Single-residue edits to a minibinder against a bacterial hemerythrin-like domain-containing protein

Target, a hemerythrin-like domain-containing protein: MANINTYMTQHHRSCDHLLVEAEGPLAEGNWTAFSQAWSQFEAETLHHFDLEEDILFPAFEAQTGMTSGPTMVMRQEHAQVRSLFEQMQQAISEQATERAMGIVESTMLLIQQHNMKEEQILYPMSDAHLANSEEIVAQMDAKPNNAAS

Starting minibinder, 93 residues: SNKEELIEAYKQIVEFLKEMVKEFLDKDLGFIAEKKFDEVIKALEKGDKDSLDYAIKVLSIIEEMVKNQPPSLDRDFHIGIIKFMKKSLEELK

Backbone model:
């Protein structure tokens, strides 16, 4: 049963797992392991945002006619997460433990609230209103994770 | 999808929106909004044209309560969902 809510929520849990794996190395002061774990979390999260920004949100906006609605807010929250990722790059380069821990905490809180809005409202709305949820899921699933750029 | 399936989906969305907006507002306004969302849910359960028109009017009242809050992304998200629900109910009736 490939609906949008199930597929995307499962991806949220995958990203959550990667974030949890980064916490231990940071707490131990292991910057090599932290940087590697954080990079995996960052790449998977950015891929998730690409699925939404390139496929899901445009489909929702086209179907509903709402370009200044809830998907615009989600795009703005994505920008906030990207800003935290840039700040983390600086903290890692300086090995600034307290700053990195603060950024992890801010990222966790922002993503938790962001994901709740998607899982509880926006993804069910999408499944209810998009005529072709299975095709949209297939498009997202086919999109390569370039680890990107 | 048929009208009954859409109404059930809308009820679930409104239930979560109710909890989010209640927590977003202060205790007194949150209580008022909660009661108004419950009116929307009851109107959705009836599903006839007059009930859906009523739900749209109640959603407009809640929208104004939310619009009166200080600017924030959460405020804008709640407004966006309320507007989407009103548009969806107009199309459904």
């Amino acid at each position: 049963m490939a609906n949008i809510n199930t597929y995307m929520t499962q991806h949220h849990r995958s990203c959550d797992h990667l974030l949890v794996e980064a916490e231990g190395p940071l707490a131990e002061g292991n910057w090599t392991a932290f940087s590697q774990a954080w990079s995996q979390f960052e790449a998977e999260t950015l891929h998730h945002f690409d699925l939404e920004e390139d496929i899901l949100f445009p489909a929702f906006e086209a179907q509903t006619g709402m370009t200044s609605g809830p998907t615009m807010v989600m795009r703005q929250e994505h920008a906030q997460v990207r800003s935290l990722f840039e700040q983390m790059q600086q903290a890692i380069s300086e090995q600034a433990t307290e700053r990195a821990m603060g950024i992890v905490e801010s990222t966790m809180l922002l993503i938790q609230q962001h994901n709740m809005k998607e899982e509880q409202i926006l993804y069910p709305m999408s499944d209810a209103h998009l005529a072709n949820s299975e095709e949209i899921v297939a498009q997202m699933d086919a999109k390569p994770n370039n680890a990107a750029s | 999808s048929n009208k009954e399936e859409l109404i059930e989906a809308y009820k679930q969305i409104v239930e979560f929106l109710k909890e989010m907006v209640k927590e977003f507002l202060d205790k007194d306004l949150g209580f008022i909004a909660e009661k108004k969302f419950d009116e929307v849910i009851k109107a959705l359960e009836k599903g006839d044209k007059d009930s859906l028109d009523y739900a749209i009017k109640v959603l407009s009242i809640i929208e104004e309560m939310v619009k009166n809050q200080p600017p924030s992304l959460d405020r804008d998200f709640h407004i966006g969902i309320i507007k989407f629900m009103k548009k969806s109910l107009e199309e459904l009736k």

The site was largely helical and drew on two stretches of the target, Phe60 to Gln80 and Met116 to His129. Nonpolar target residues such as Met66, Pro70, Ile121 and Met125 lay alongside polar ones such as Glu77, Lys117 and Gln120. The binder faced them with helices 1 and 4. All structures and outcomes described here are computed predictions, not laboratory measurements. Each round made one edit to the working design, meaning the best-ranked binder up to that point.

1. F77K put lysine in place of binder Phe77 on helix 4, whose ring lay against target Pro70, Val73, Met74, Lys117 and Ile121. The variant was predicted to be a far poorer binder than the working design and was set aside. It could not be placed reliably on the target. The likely reason was that a large ring in a mostly nonpolar pocket had given way to a charge that is costly to bury.

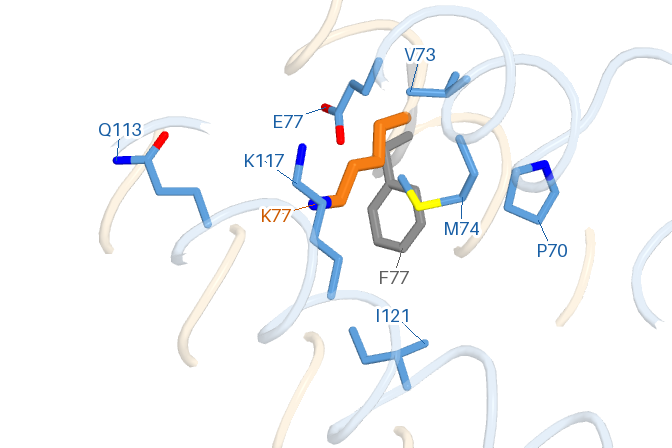
F77K laid onto the earlier pose near target Pro70, Met74, Lys117 and Ile121, with the old side chain gray, the new one orange and target residues blue. Only one of the repeated predictions is pictured each time, with dashes for its possible hydrogen bonds; the description keeps to bonds found in a majority of the models.

2. M20R replaced binder Met20 on helix 1, which touched target Lys117 and Ile121. The variant roughly matched the working design in predicted binding and was not kept. Arg20 rested on target Met116 and hydrogen-bonded to Gln120, so the new interactions may have offset the lost packing.

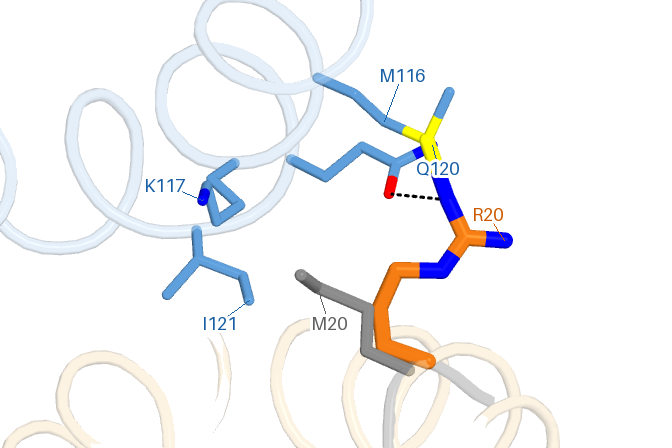
M20R with target Met116, Lys117, Gln120 and Ile121.

3. G80W placed tryptophan at binder Gly80 on helix 4, which only grazed target Met66 and Pro70. Predicted engagement with the target was about the same, and glycine stayed. Trp80 spread over target Met66, Ser68, Gly69 and Pro70 and hydrogen-bonded to the Ser68 backbone. There was apparently room for a large ring beside this loop, but the added contact brought no clear benefit.

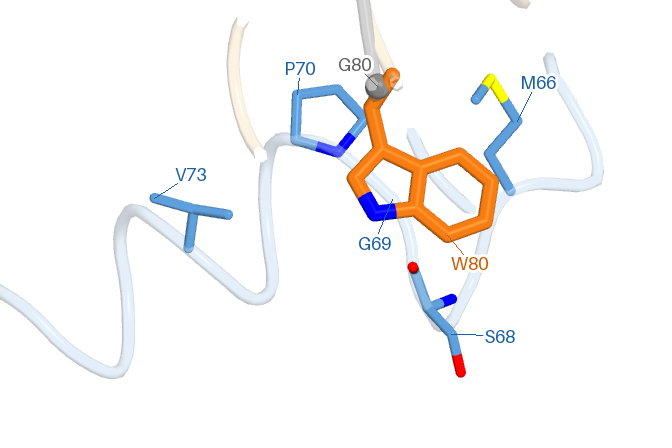
G80W with target Met66, Ser68, Gly69 and Pro70.

4. I81N put asparagine at binder Ile81, one turn along helix 4 from Phe77 and in contact with target Pro70, Ile121 and Met125. In the prediction, this edit strongly disfavored binding, and it was dropped. No dependable bound arrangement emerged. An amide facing these nonpolar side chains would probably shed its water without finding replacement hydrogen bonds.

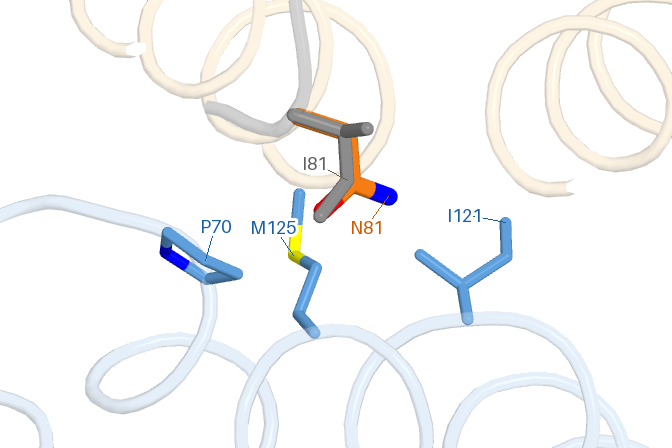
I81N laid onto the earlier pose, with target Pro70, Ile121 and Met125.

5. L17A shortened binder Leu17 on helix 1, which leaned on target Ile121. With this edit the binder was expected to bind less avidly, so leucine was retained. Ala17 scarcely reached target Ile121. A methyl group probably left that patch less well covered, and may also have given less support to neighboring binder side chains.

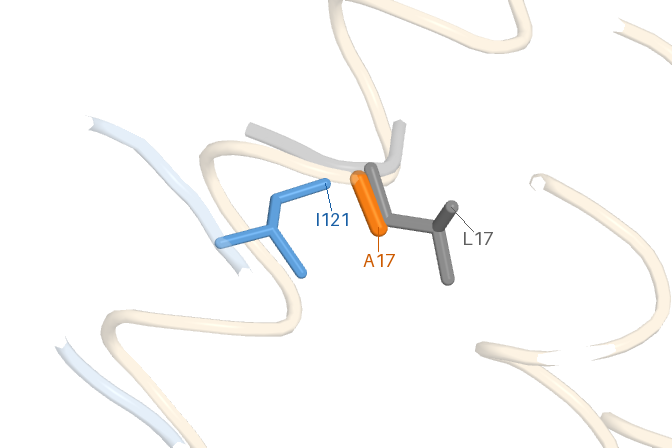
L17A with target Ile121.

6. K83L exchanged binder Lys83 on helix 4, in marginal contact with target Met66, for leucine. Predicted binding was on par with the working design, which stayed unchanged. Leu83 likewise only brushed Met66, and binder Leu17 lost contact with target Ile121. The position seemed too peripheral for a nonpolar side chain to bury much surface.

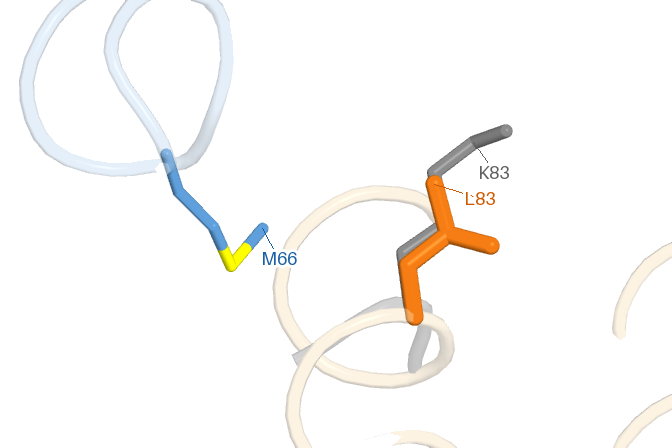
K83L with target Met66.

7. F16K introduced lysine at binder Phe16 on helix 1, where the ring touched target Gln120 and Ile121. The variant was predicted to outperform the working design and took its place. Lys16 touched only Gln120, but contacts appeared between binder Leu6 and target His129, binder Ile13 and target Ile121, and binder Met20 and target Met116. A flexible, water-compatible side chain may have suited this polar edge and let helix 1 settle more closely.

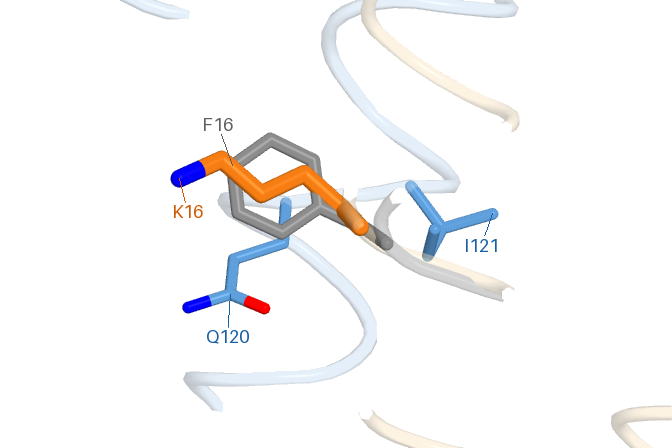
F16K with target Gln120 and Ile121.

8. F77Y added a hydroxyl to binder Phe77, which sat among target Pro70, Val73, Met74, Lys117 and Ile121. Modelled engagement was impaired, and the edit was discarded. Tyr77 kept those neighbors and hydrogen-bonded to the target Lys117 backbone, while binder Leu6 and Leu17 lost contact with target His129 and Ile121, respectively. Accommodating the hydroxyl probably cost more than the bond returned. Together with F77K, this suggested a pocket that preferred a wholly nonpolar ring.

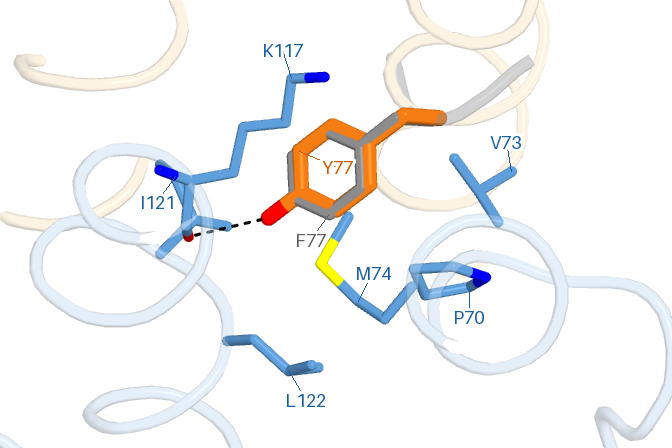
F77Y with target Pro70, Val73, Met74, Lys117 and Ile121.

9. Y10T replaced binder Tyr10 on helix 1, which lay against target His129 and hydrogen-bonded to it. The edit appeared roughly neutral for predicted binding and was not adopted. Thr10 made no persistent contact with the target, and binder Leu17 parted from target Ile121. The tyrosine's hydrogen bond probably contributed little, perhaps because water could substitute for it.

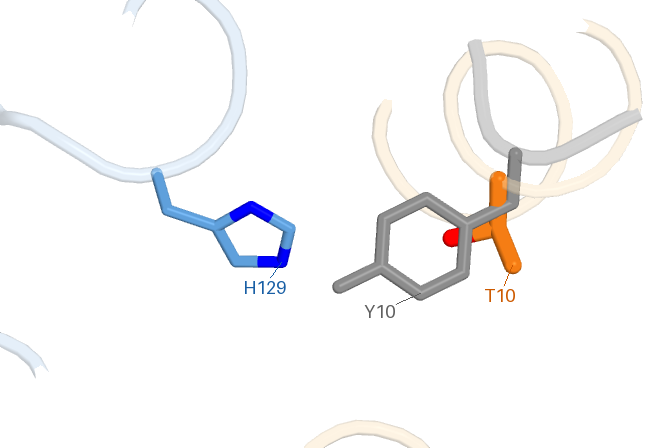
Y10T with target His129.

10. K16L put leucine at binder Lys16, which rested against target Gln120. The resulting binder was expected to hold the target less tightly, and lysine remained. Leu16 still touched Gln120, but binder Leu6, Ile13 and Leu17 lost their respective contacts with target His129, Pro124 and Ile121. Both phenylalanine and leucine had now ranked below lysine, consistent with a partly exposed position ill suited to hydrophobic side chains.

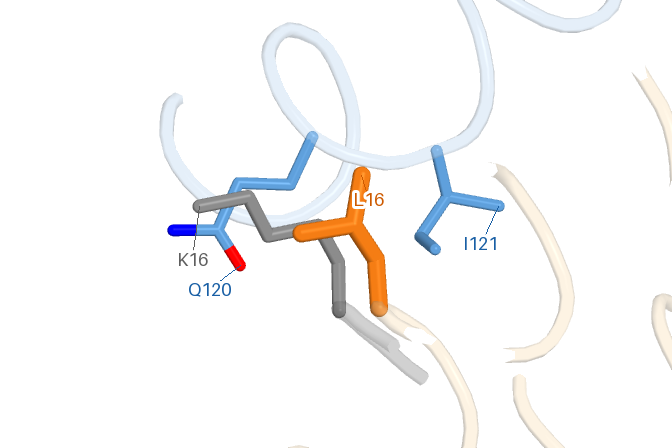
K16L with target Gln120 and Ile121.

11. L6G removed the side chain of binder Leu6, which met target Ala128 and His129 near the start of helix 1. The variant was a poorer predicted binder than the working design and was not kept. Gly6 had no lasting target contact, binder Tyr10 no longer lay against target His129, and binder Leu17 left target Ile121. Leucine probably secured this end of the interface, and glycine may also have loosened the helix itself.

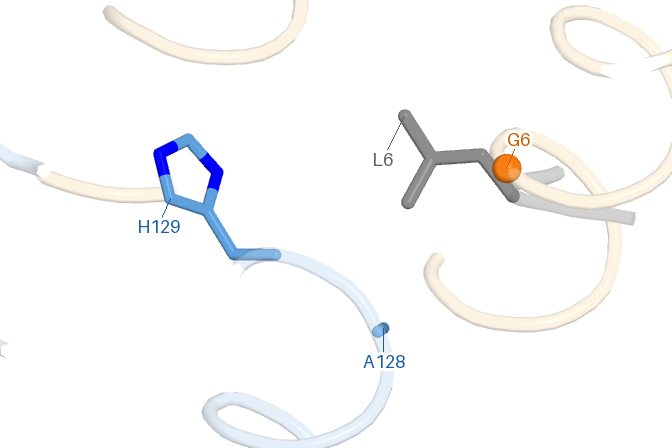
L6G with target Ala128 and His129.

12. F84I substituted isoleucine for binder Phe84 on helix 4, then in contact with target Thr64, Met66, Met125 and His129. The variant surpassed the working design in predicted binding, and the edit was carried forward alongside F16K. Ile84 kept target Thr64 and Met66 and traded Met125 and His129 for Phe60 and Pro70, while binder Leu6 lost target His129. The smaller, branched side chain may have fitted this nonpolar corner better than the flat ring.

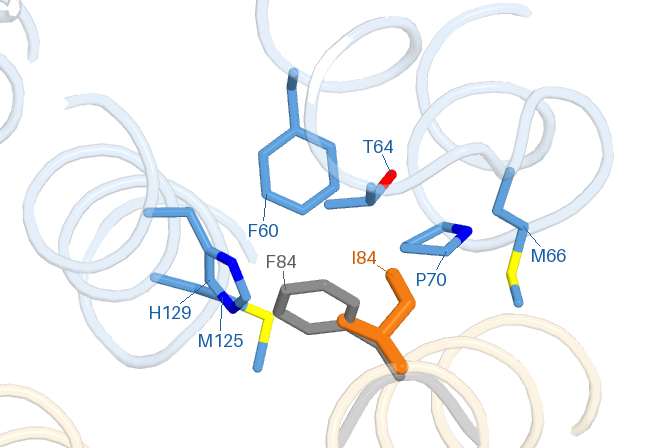
F84I with target Phe60, Thr64, Met66, Pro70, Met125 and His129.

13. L73N placed asparagine at binder Leu73 on helix 4, which touched target Val73 and Gln76. Computed engagement was essentially preserved, and the working design stood. Asn73 stayed against target Val73 and reached Glu77, forming a hydrogen bond with it, while binder Met20 lost target Met116 and Gln120. On this mixed surface, a polar contact seemed able to compensate for reduced packing.

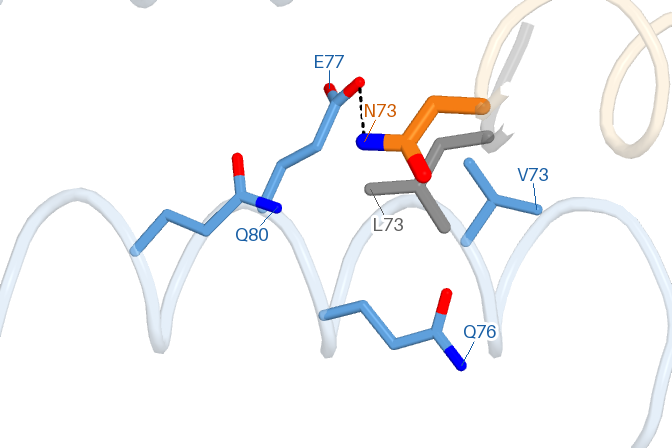
L73N with target Val73, Gln76, Glu77 and Gln80.

14. K87H replaced binder Lys87 on helix 4, which hydrogen-bonded to the backbone of target Thr64. Taken on its own, the edit made little difference to predicted binding and was not retained. His87 formed no stable contact with the target, which suggested that the lysine's bond, probably exposed to water, was worth little.

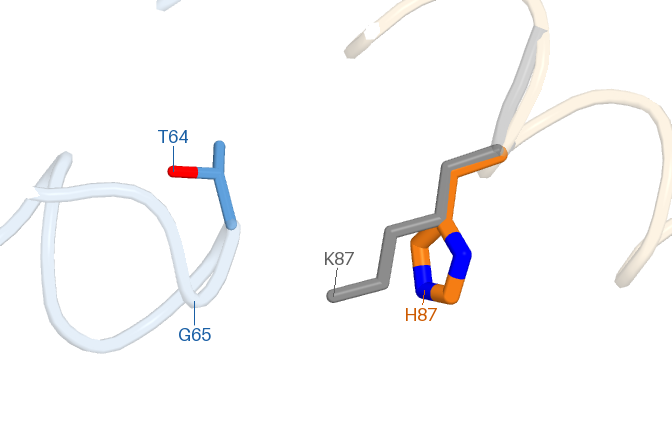
K87H with target Thr64 and Gly65.

15. K87N put asparagine at the same binder lysine, the hydrogen-bond partner of target Thr64. The binder was expected to bind much as before, and Lys87 again stayed. Asn87 lacked the bond and only skimmed target Met66, supporting the inference that this position was tolerant.

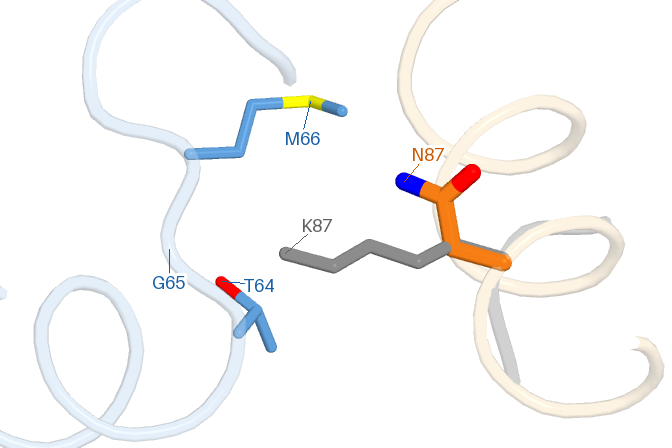
K87N with target Thr64, Gly65 and Met66.

16. I7L changed binder Ile7 on helix 1, which had no consistent contact with the target. Predicted binding was level with the working design, and the edit was left out. Leu7 also stayed clear of the target, so this exchange of similar side chains probably left the interface undisturbed.

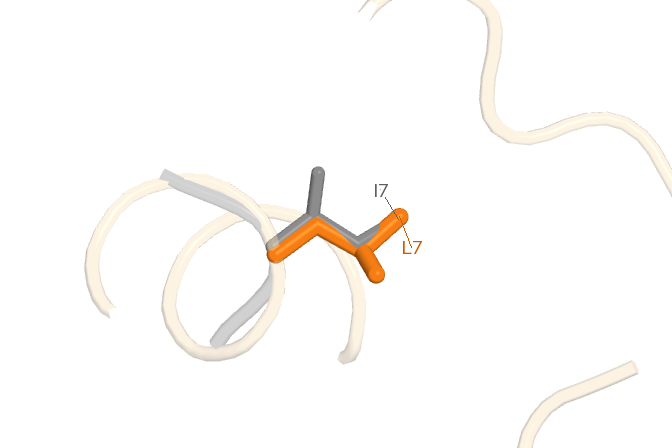
I7L, with no target residue near enough to be drawn.

17. I13Y introduced tyrosine at binder Ile13 on helix 1, which nestled against target Ile121, Pro124 and Met125. The variant was predicted to underperform the working design and was set aside. Tyr13 kept Pro124 and Met125, lost Ile121 and hydrogen-bonded to target His129, which lost its bond to binder Tyr10. Binder Leu6 came away from target Ala128, and binder Ile84 replaced Met85 against target Met125. The larger ring probably disturbed the surrounding fit while merely exchanging one hydrogen bond for another.

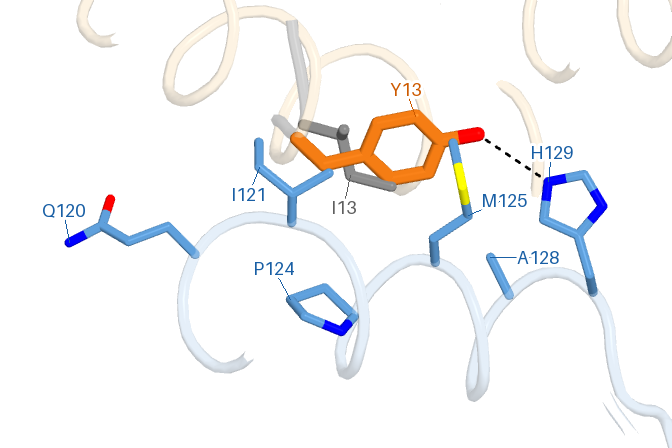
I13Y with target Ile121, Pro124, Met125, Ala128 and His129.

The best design overall carried F16K and F84I. Its interface was modelled with confidence, and it ranked far above the starting design in predicted binding.

Final sequence: SNKEELIEAYKQIVEKLKEMVKEFLDKDLGFIAEKKFDEVIKALEKGDKDSLDYAIKVLSIIEEMVKNQPPSLDRDFHIGIIKIMKKSLEELK

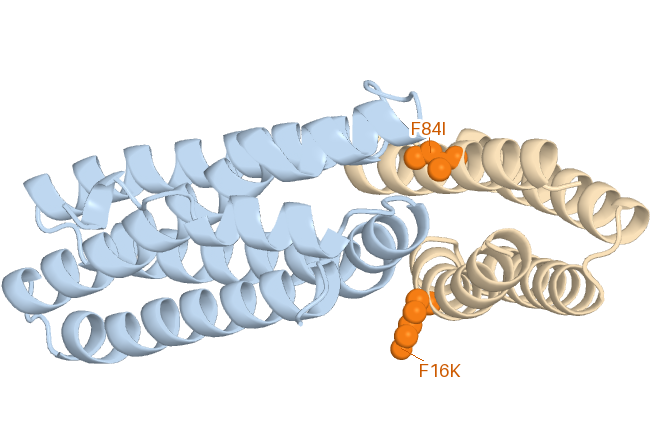
The final complex, with the target pale blue, the binder pale orange and the side chains that differ from the start as orange spheres.

The predictions favored a closely fitted nonpolar center over target Pro70, Ile121 and Met125. Binder Phe77 and Ile81 appeared to carry this center: a charge at 77 or an amide at 81 was very damaging, and even a hydroxyl on the Phe77 ring was unfavorable. On helix 1, medium-sized aliphatic side chains were preferred at binder Leu6, Ile13 and Leu17, where trimming either leucine or enlarging the isoleucine to tyrosine weakened predicted binding. Isoleucine was favored over phenylalanine at binder position 84, near target Phe60 and Met66, and lysine over either hydrophobic residue tried at position 16, beside target Gln120.

Binder positions 7, 10, 20, 73, 80, 83 and 87 tolerated the substitutions tried without clear gain, and no edit that formed a new hydrogen bond improved the ranking. The predictions thus favored keeping the center nonpolar and well matched in size, with a flexible, charged residue at position 16, and avoiding buried polar groups, shortened packing residues and excess bulk at positions 13 and 84.